Mutations in an antibody Fv designed against a bacteriocin immunity protein

Target, a bacteriocin immunity protein from Betaproteobacteria: MKSLTTEQKQELVDIINDEYGNALDFDDFTNALLGLLEDVPGFETAQEGTINKLTQQLWRKYHD

Starting Fv: VH: EVQLVQSGAEVKKPGESLKISCKGSGYSFKNYYIGWVRQMPGKGLEWMGMIYPGKSRTYYSEKFKVQVTISADKSISTAYLQWSSLKASDTAMYYCARADPLYSWGMFYWGQGTLVTVSS VL: DIVMTQTPLSLSVTPGQPASISCRSSQSLLDDDGYNTLHWYLQKPGQSPQLLIYEASNRFSGVPDRFSGSGSGTDFTLKISRVEAEDVGVYYCMQTFEGSQTFGQGTKVEIK

A model of the two together, with the target as the first chain:
């Protein structure tokens, strides 16, 4: 999976906020994010560590 | 209150398999990671890996990723650490801990430990 | 891999005196949002580890205020303003930068 820019990461968080609001728990946030990542080139071959890192980064931004 | 309760001490011989458990209670199990930490006798702490039970997504320390299997059954709020063939060098105390993704995977709550002894 | 170096490895303190433990990482532990991904744990004799400080400087609930953490990037310090008998044990720093996780070797604190 190609590295996402800071703007792209914030855009994913904004989309989740717009669709689901600001009160998802981590499991629901993760499900929403993984659905969006299906459209990102290389998602299907991304390693577990890369997905865990990205999920944590965006989870923190979701609470910012 | 958050609790992590681990399975009891084990005495095994080299070559035997083993699966130890860590049961979480007092919180939503699928919303946090469970990490596993090894402490060999008289030694420091070593991070082995972690699991996000919500998706059964694991992240292993490079040292341990071919030596153990980390798994979880979220229907019973339990994480597992498993060996297919134990070695004497696996003799250690094993801790589970709940890691919080909001706070950079800080391990806020720890199990009581499971002592594994592997000897001939 | 990120190497974590603790100094000293052993510390003998007179009760009521301060103690200071250093932790240095081989690379910056600041994440993209400016959080230091460094935590401090205490393992008292015969017990499980317990969290003291998360993200370099935040005390965990119930941790006495004589414990404080400071530092950023690669250099971090845990201070105990007045060591008490209950503070004996092994102190570990631990990095969690980008999901990678490594403990320092530990600092054993004893009472003189």
């Amino acid at each position: 999976m190609k590295s996402l820019t800071t703007e792209q990461k914030q855009e994913l968080v904004d989309i989740i906020n717009d669709e689901y609001g600001n009160a998802l728990d981590f499991d629901d946030f993760t499900n929403a994010l993984l659905g969006l990542l299906e459209d990102v080139p290389g998602f299907e071959t991304a390693q577990e560590g890369t997905i865990n890192k990205l999920t944590q980064q965006l989870w923190r931004k979701y609470h910012d | 209150e958050v609790q992590l309760v681990q399975s009891g001490a084990e005495v095994k011989k080299p070559g035997e398999s083993l699966k130890i458990s860590c049961k979480g209670s007092g919180y939503s199990f699928k919303n946090y990671y469970i990490g596993w930490v090894r402490q060999m006798p008289g030694k420091g702490l070593e991070w082995m890996g972690m699991i996000y039970p919500g998706k059964s997504r694991t992240y292993y320390s490079e040292k341990f990723k071919v030596q153990v299997t980390i798994s979880a059954d979220k229907s019973i709020s339990t994480a597992y650490l498993q060996w297919s063939s134990l070695k004497a060098s696996d003799t250690a105390m094993y801790y589970c801990a709940r890691a919080d993704p909001l706070y950079s995977w800080g391990m806020f709550y720890w199990g009581q430990g499971t002592l594994v002894t592997v000897s001939s | 891999d990120i190497v974590m170096t603790q100094t000293p490895l052993s510390l003998s303190v007179t009760p009521g005196q301060p103690a200071s433990i250093s932790c240095r990482s081989s690379q910056s532990l600041l994440d993209d949002d400016g959080y230091n991904t460094l935590h401090w744990y205490l393992q008292k004799p015969g017990q499980s580890p317990q969290l003291l400080i998360y993200e370099a400087s935040n005390r965990f609930s119930g941790v006495p205020d004589r414990f404080s953490g400071s530092g950023s990037g690669t250099d971090f310090t845990l201070k105990i303003s007045r060591v008490e008998a209950e503070d004996v044990g092994v102190y570990y720093c631990m990095q969690t930068f980008e999901g990678s996780q490594t403990f320092g070797q530990g600092t054993k604190v004893e009472i003189k």

The site was almost entirely helical. The heavy chain covered a hydrophobic patch at F26 and W59, the acidic residues D25 and D27, and the polar residues N52 and Q56. The light chain faced a basic surface that included K53, R60 and K61. Target residues are written without a prefix, and antibody residues carry H: (heavy) or L: (light), numbered sequentially along each chain. All structures and mutation effects were computed, and none was measured experimentally. Each trial was compared with the parent, the best design up to that point.

Trial 1 introduced H:Y59H in CDR-H2, and predicted binding was weaker. The tyrosine had only grazed G49 and N52, and no reliable pose was obtained with histidine. Such marginal contacts did not explain the loss, and the mutation was dropped.

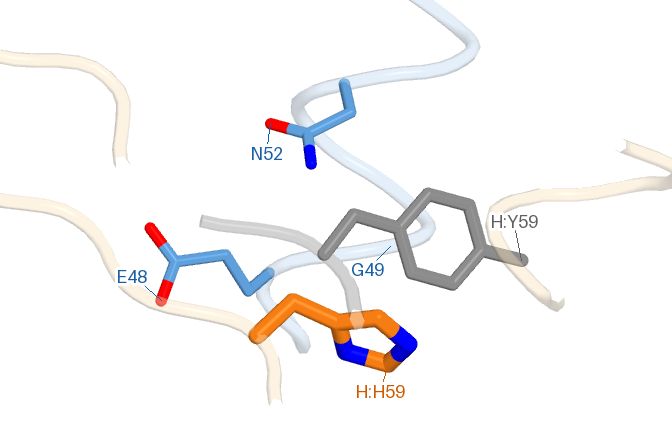
H:Y59H beside target E48, G49 and N52, with the old side chain in gray, the new one in orange and target residues in blue. Here and below, any dashes link polar atoms that lie close in one sampled model; a bond that most other predictions lack is treated as absent in the text.

In trial 2, H:Y52H in CDR-H2 made the modelled interaction much weaker. The tyrosine had rested against F26 and T30 and formed a hydrogen bond with D27. The variant could not be placed with confidence, but the shorter, more polar histidine probably could not both cover the hydrophobic surface and reach the carboxylate. Tyrosine was retained.

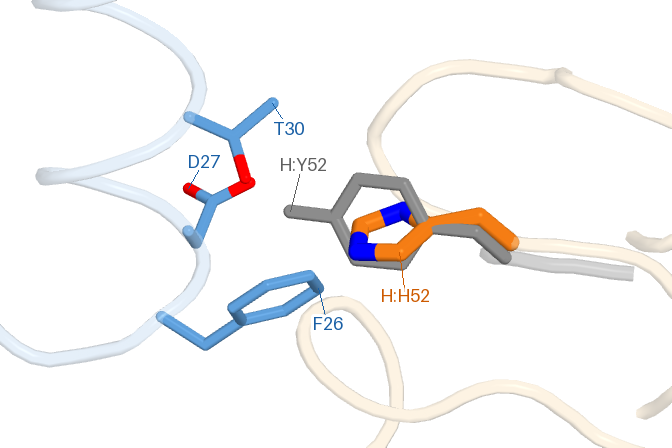
H:Y52H overlaid on the parent's pose, with target F26, D27 and T30.

H:G54A, tested in the same loop in trial 3, was predicted to be neutral. Alanine settled against D27, which glycine had only brushed, and K53 gained contact with H:W105 and a salt bridge to L:D31. However, D27 lost its hydrogen bond to H:Y52 and its packing with H:K30, and the salt bridge between L:E98 and K53 disappeared. These changes apparently cancelled, and the parent was kept.

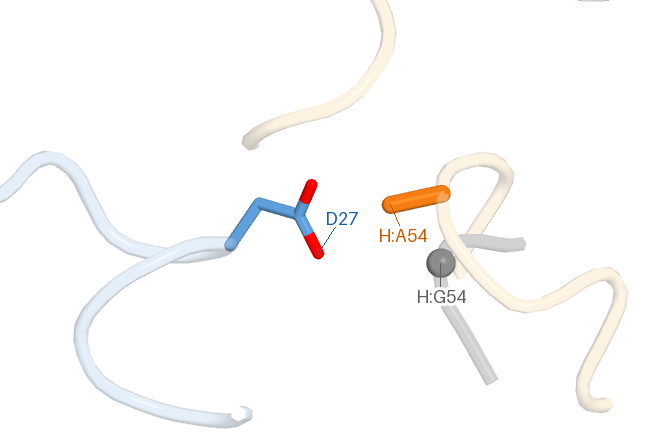
H:G54A next to target D27.

Trial 4 tested H:L102E in CDR-H3, which was predicted to be strongly deleterious. Leucine had lain against W59, R60 and H63, with a backbone hydrogen bond to R60. The glutamate variant had no dependable pose and was discarded. The cost of removing a carboxylate from water beside W59 may have outweighed any attraction to R60.

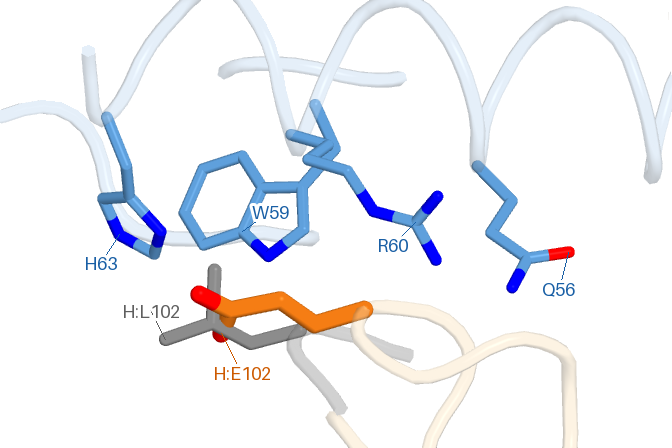
H:L102E among target Q56, W59, R60 and H63.

With H:W105P in CDR-H3, trial 5 left predicted binding about the same. Tryptophan had contacted N52 and Q56, whereas proline reached only Q56. That glutamine exchanged its hydrogen bond to the H:P101 backbone for one to H:Y33, while K53 left L:E98 and bonded to the L:T96 backbone. This rearrangement may have compensated for the missing indole ring, but the mutation was not carried forward.

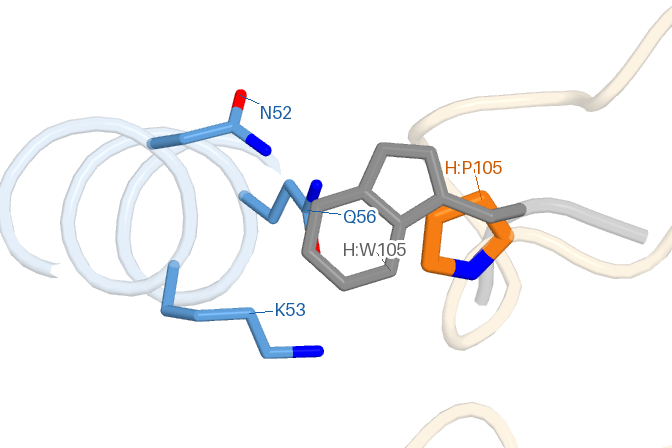
H:W105P with target N52, K53 and Q56.

In trial 6, H:P101V in CDR-H3 weakened the modelled interaction. Proline had fitted against the aromatic rings of F26 and W59, its backbone hydrogen-bonded to Q56. The variant's pose was uncertain. Since valine is also small and hydrophobic, the result suggested that proline's ring shape or backbone restraint mattered, and proline stayed.

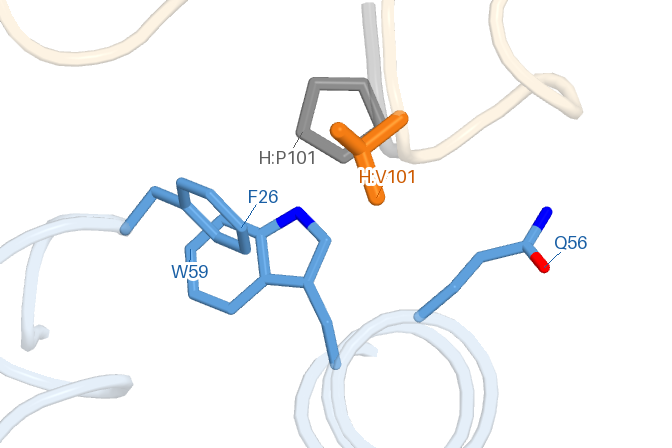
H:P101V with target F26, Q56 and W59.

Trial 7 introduced L:T37Y in CDR-L1, and predicted binding was stronger. Threonine had made no consistent contact with the target, but the longer tyrosine lay against K53 and Q56 and hydrogen-bonded to Q56. R60 shifted from H:L102 to a hydrogen bond with H:S104 and a salt bridge with L:D31, and K53 traded packing with L:E98 for a bond to the L:F97 backbone. The gain plausibly came from a ring with a polar tip spanning a gap that threonine left open. This variant became the parent.

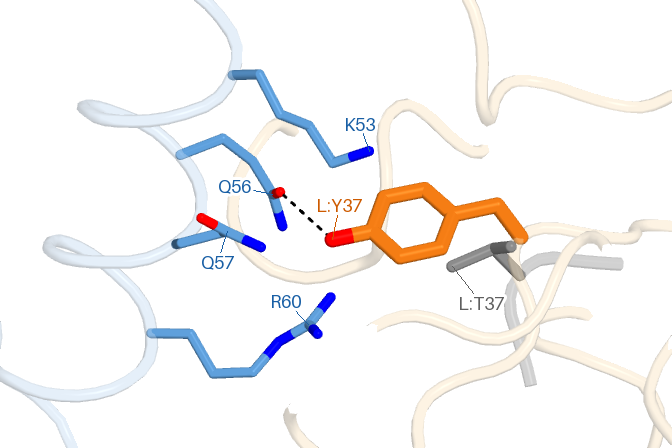
L:T37Y with target K53, Q56, Q57 and R60.

L:D33Y, also in CDR-L1, gave much weaker predicted binding in trial 8 and was rejected. The aspartate had formed a salt bridge with K61, which tyrosine cannot make. The ring may have supplied nothing in return, although without a reliable pose the cause remained unclear.

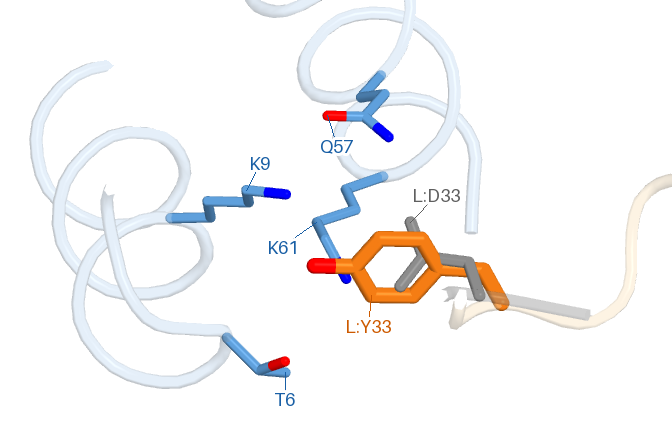
L:D33Y overlaid on the parent's pose, with target T6, K9, Q57 and K61.

In trial 9, H:K55R in CDR-H2 made the modelled interaction much stronger. In the parent, lysine had formed a salt bridge with D27, touched T30 and hydrogen-bonded to target N31. Arginine kept the bond to N31, gave up the other contacts and reached L34. Its greater length and flat guanidinium group may have covered that hydrophobic side chain, though the contacts only partly explained so large a gain. The mutation joined L:T37Y in the parent.

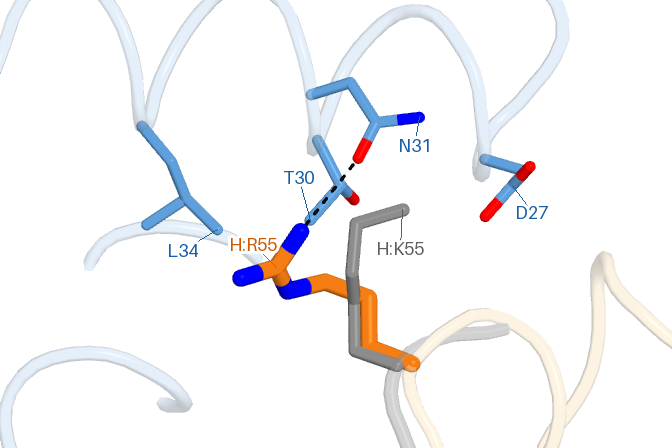
H:K55R with target D27, T30, N31 and L34.

Trial 10 tested H:N31S in CDR-H1, and predicted binding was much weaker. Asparagine had nestled against D25 and F26, with hydrogen bonds to D25 and to the backbone of F26 and D27. The variant could not be positioned reliably and was set aside. Serine's short hydroxyl side chain was probably unable to reproduce a network built on the donor and acceptor groups of an amide.

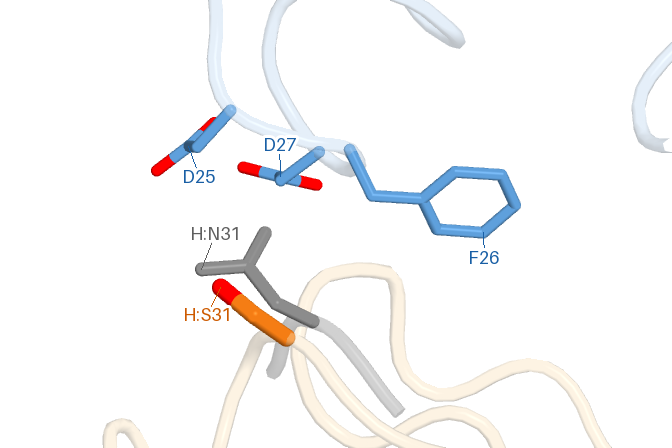
H:N31S beside target D25, F26 and D27.

In trial 11, L:D33W in CDR-L1 was predicted to be neutral. Tryptophan replaced the salt bridge to K61 with broad contact across T6, K9, Q57, L58 and K61. L:D32 gained hydrogen bonds to T6 and Q57, while R60 regained its bond to the H:L102 backbone and lost those to L:D31 and L:Y37. The added surface seemed to offset the lost charge pair, so neither bulk nor loss of charge alone accounted for the earlier tyrosine result. The parent kept aspartate.

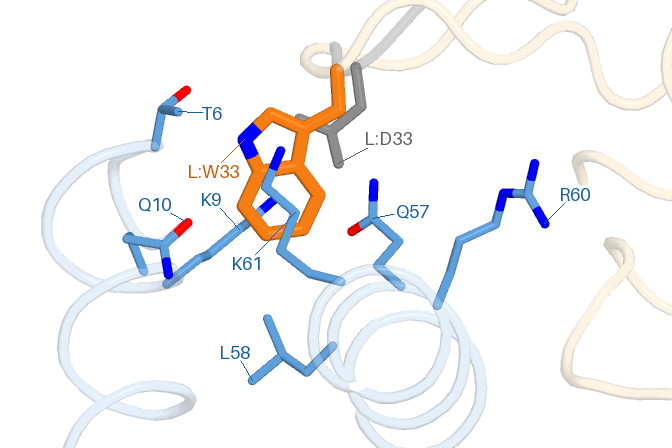
L:D33W with target T6, K9, Q10, Q57, L58, R60 and K61.

H:P101M in CDR-H3, the mutation in trial 12, was predicted to be strongly deleterious and was not kept. Methionine preserved the contact with F26 and the backbone bond to Q56, but no longer met W59. N52 lost its packing with H:Y33 and its hydrogen bond to H:Y59, and R60 swapped its salt bridge with L:D31 for a bond to the H:L102 backbone. Together with the valine result, this suggested that the aromatic patch suited a compact, rigid ring better than other hydrophobic side chains.

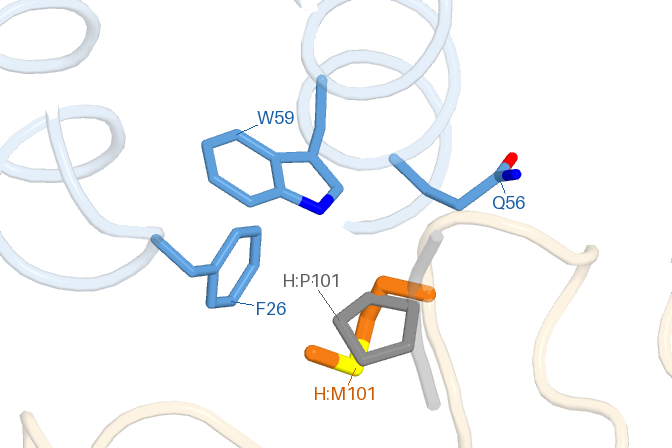
H:P101M with target F26, Q56 and W59.

Trial 13 introduced H:K30G in CDR-H1, and the modelled interaction became much weaker. Lysine had lain along D27 and formed salt bridges with D25 and D27. Glycine scarcely reached D27, and a new hydrogen bond between L:D32 and Q57 did not compensate. Removing the positive charge from this acidic patch was the likely cause, perhaps along with added loop flexibility. Lysine was retained.

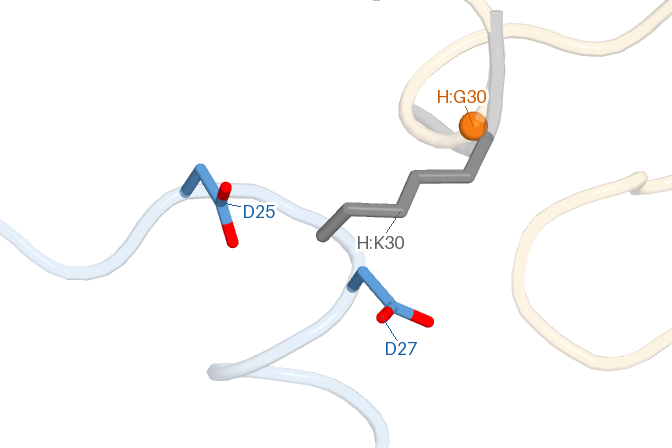
H:K30G beside target D25 and D27.

In trial 14, L:G99T in CDR-L3 was predicted to be beneficial. Glycine had made no stable contact with the target, and threonine only skimmed G49, so direct contacts did not explain the gain. Replacing glycine may have steadied the loop. The mutation was carried into the parent.

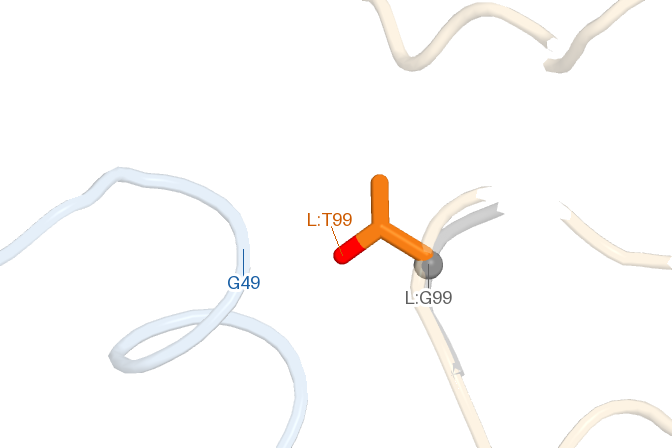
L:G99T near target G49.

Trial 15 tested H:Y33W in CDR-H1, and predicted binding was weaker. Tyrosine had contacted F26 and N52 and hydrogen-bonded to N52, whereas tryptophan kept only the packing against N52. Elsewhere, hydrogen bonds appeared at E48 and Q57, but packing was lost between H:K30 and D27 and between H:Y59 and N52, as was the bond from L:Y37 to R60. The larger ring, lacking a hydroxyl, probably fitted this partly polar spot less well, and the parent was unchanged.

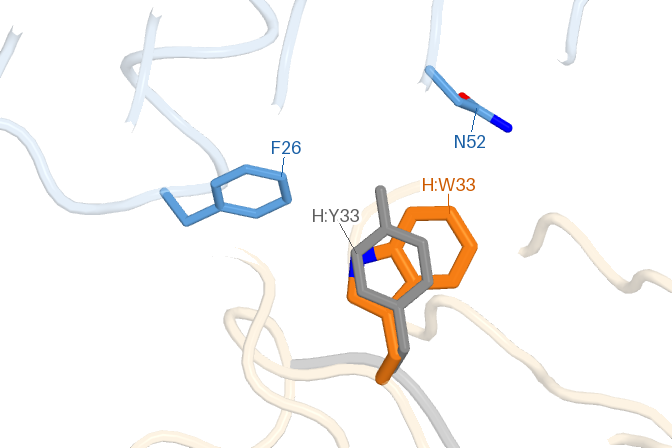
H:Y33W with target F26 and N52.

The best design combined L:T37Y, H:K55R and L:G99T. Its predicted binding was much stronger than that of the starting Fv, and its interface was modelled with confidence.

Final Fv: VH: EVQLVQSGAEVKKPGESLKISCKGSGYSFKNYYIGWVRQMPGKGLEWMGMIYPGRSRTYYSEKFKVQVTISADKSISTAYLQWSSLKASDTAMYYCARADPLYSWGMFYWGQGTLVTVSS VL: DIVMTQTPLSLSVTPGQPASISCRSSQSLLDDDGYNYLHWYLQKPGQSPQLLIYEASNRFSGVPDRFSGSGSGTDFTLKISRVEAEDVGVYYCMQTFETSQTFGQGTKVEIK

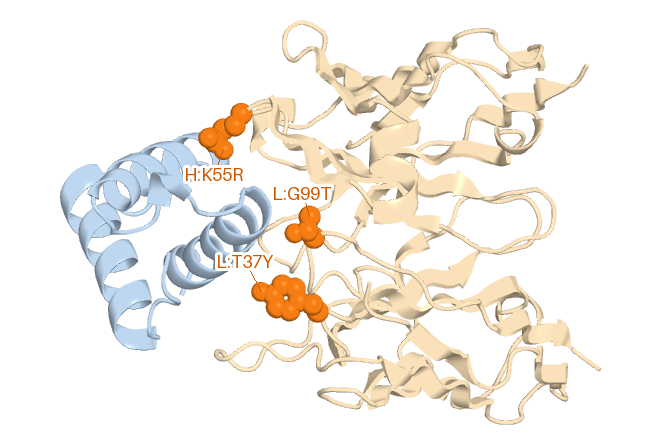
The final complex, with the target in pale blue, the Fv in pale orange and the side chains from L:T37Y, H:K55R and L:G99T as orange spheres.

Overall, the predictions favored a closely fitted hydrophobic center, with proline at H:101 against F26 and W59 and leucine at H:102 against W59 and H63. Around it they favored tyrosines that both packed and hydrogen-bonded, at H:33 toward N52, H:52 toward D27 and L:37 toward Q56 and R60. The acidic edge at D25 and D27 was best matched by a positive charge at H:30 and an asparagine amide at H:31. Arginine at H:55, reaching L34, was preferred to lysine, and threonine at L:99 to glycine for less evident reasons. Aspartates at L:31 and L:33 complemented the basic surface at R60 and K61, although tryptophan was tolerated at L:33, as were alanine at H:54 and proline at H:105.

The predictions disfavored shortening H:K30 or H:N31, replacing H:P101 with valine or methionine, and placing an acid at H:102. They also argued against treating aromatic residues as interchangeable: histidine at H:52 or H:59 and tryptophan at H:33 fared worse than tyrosine, while tyrosine was itself a poor choice at L:33.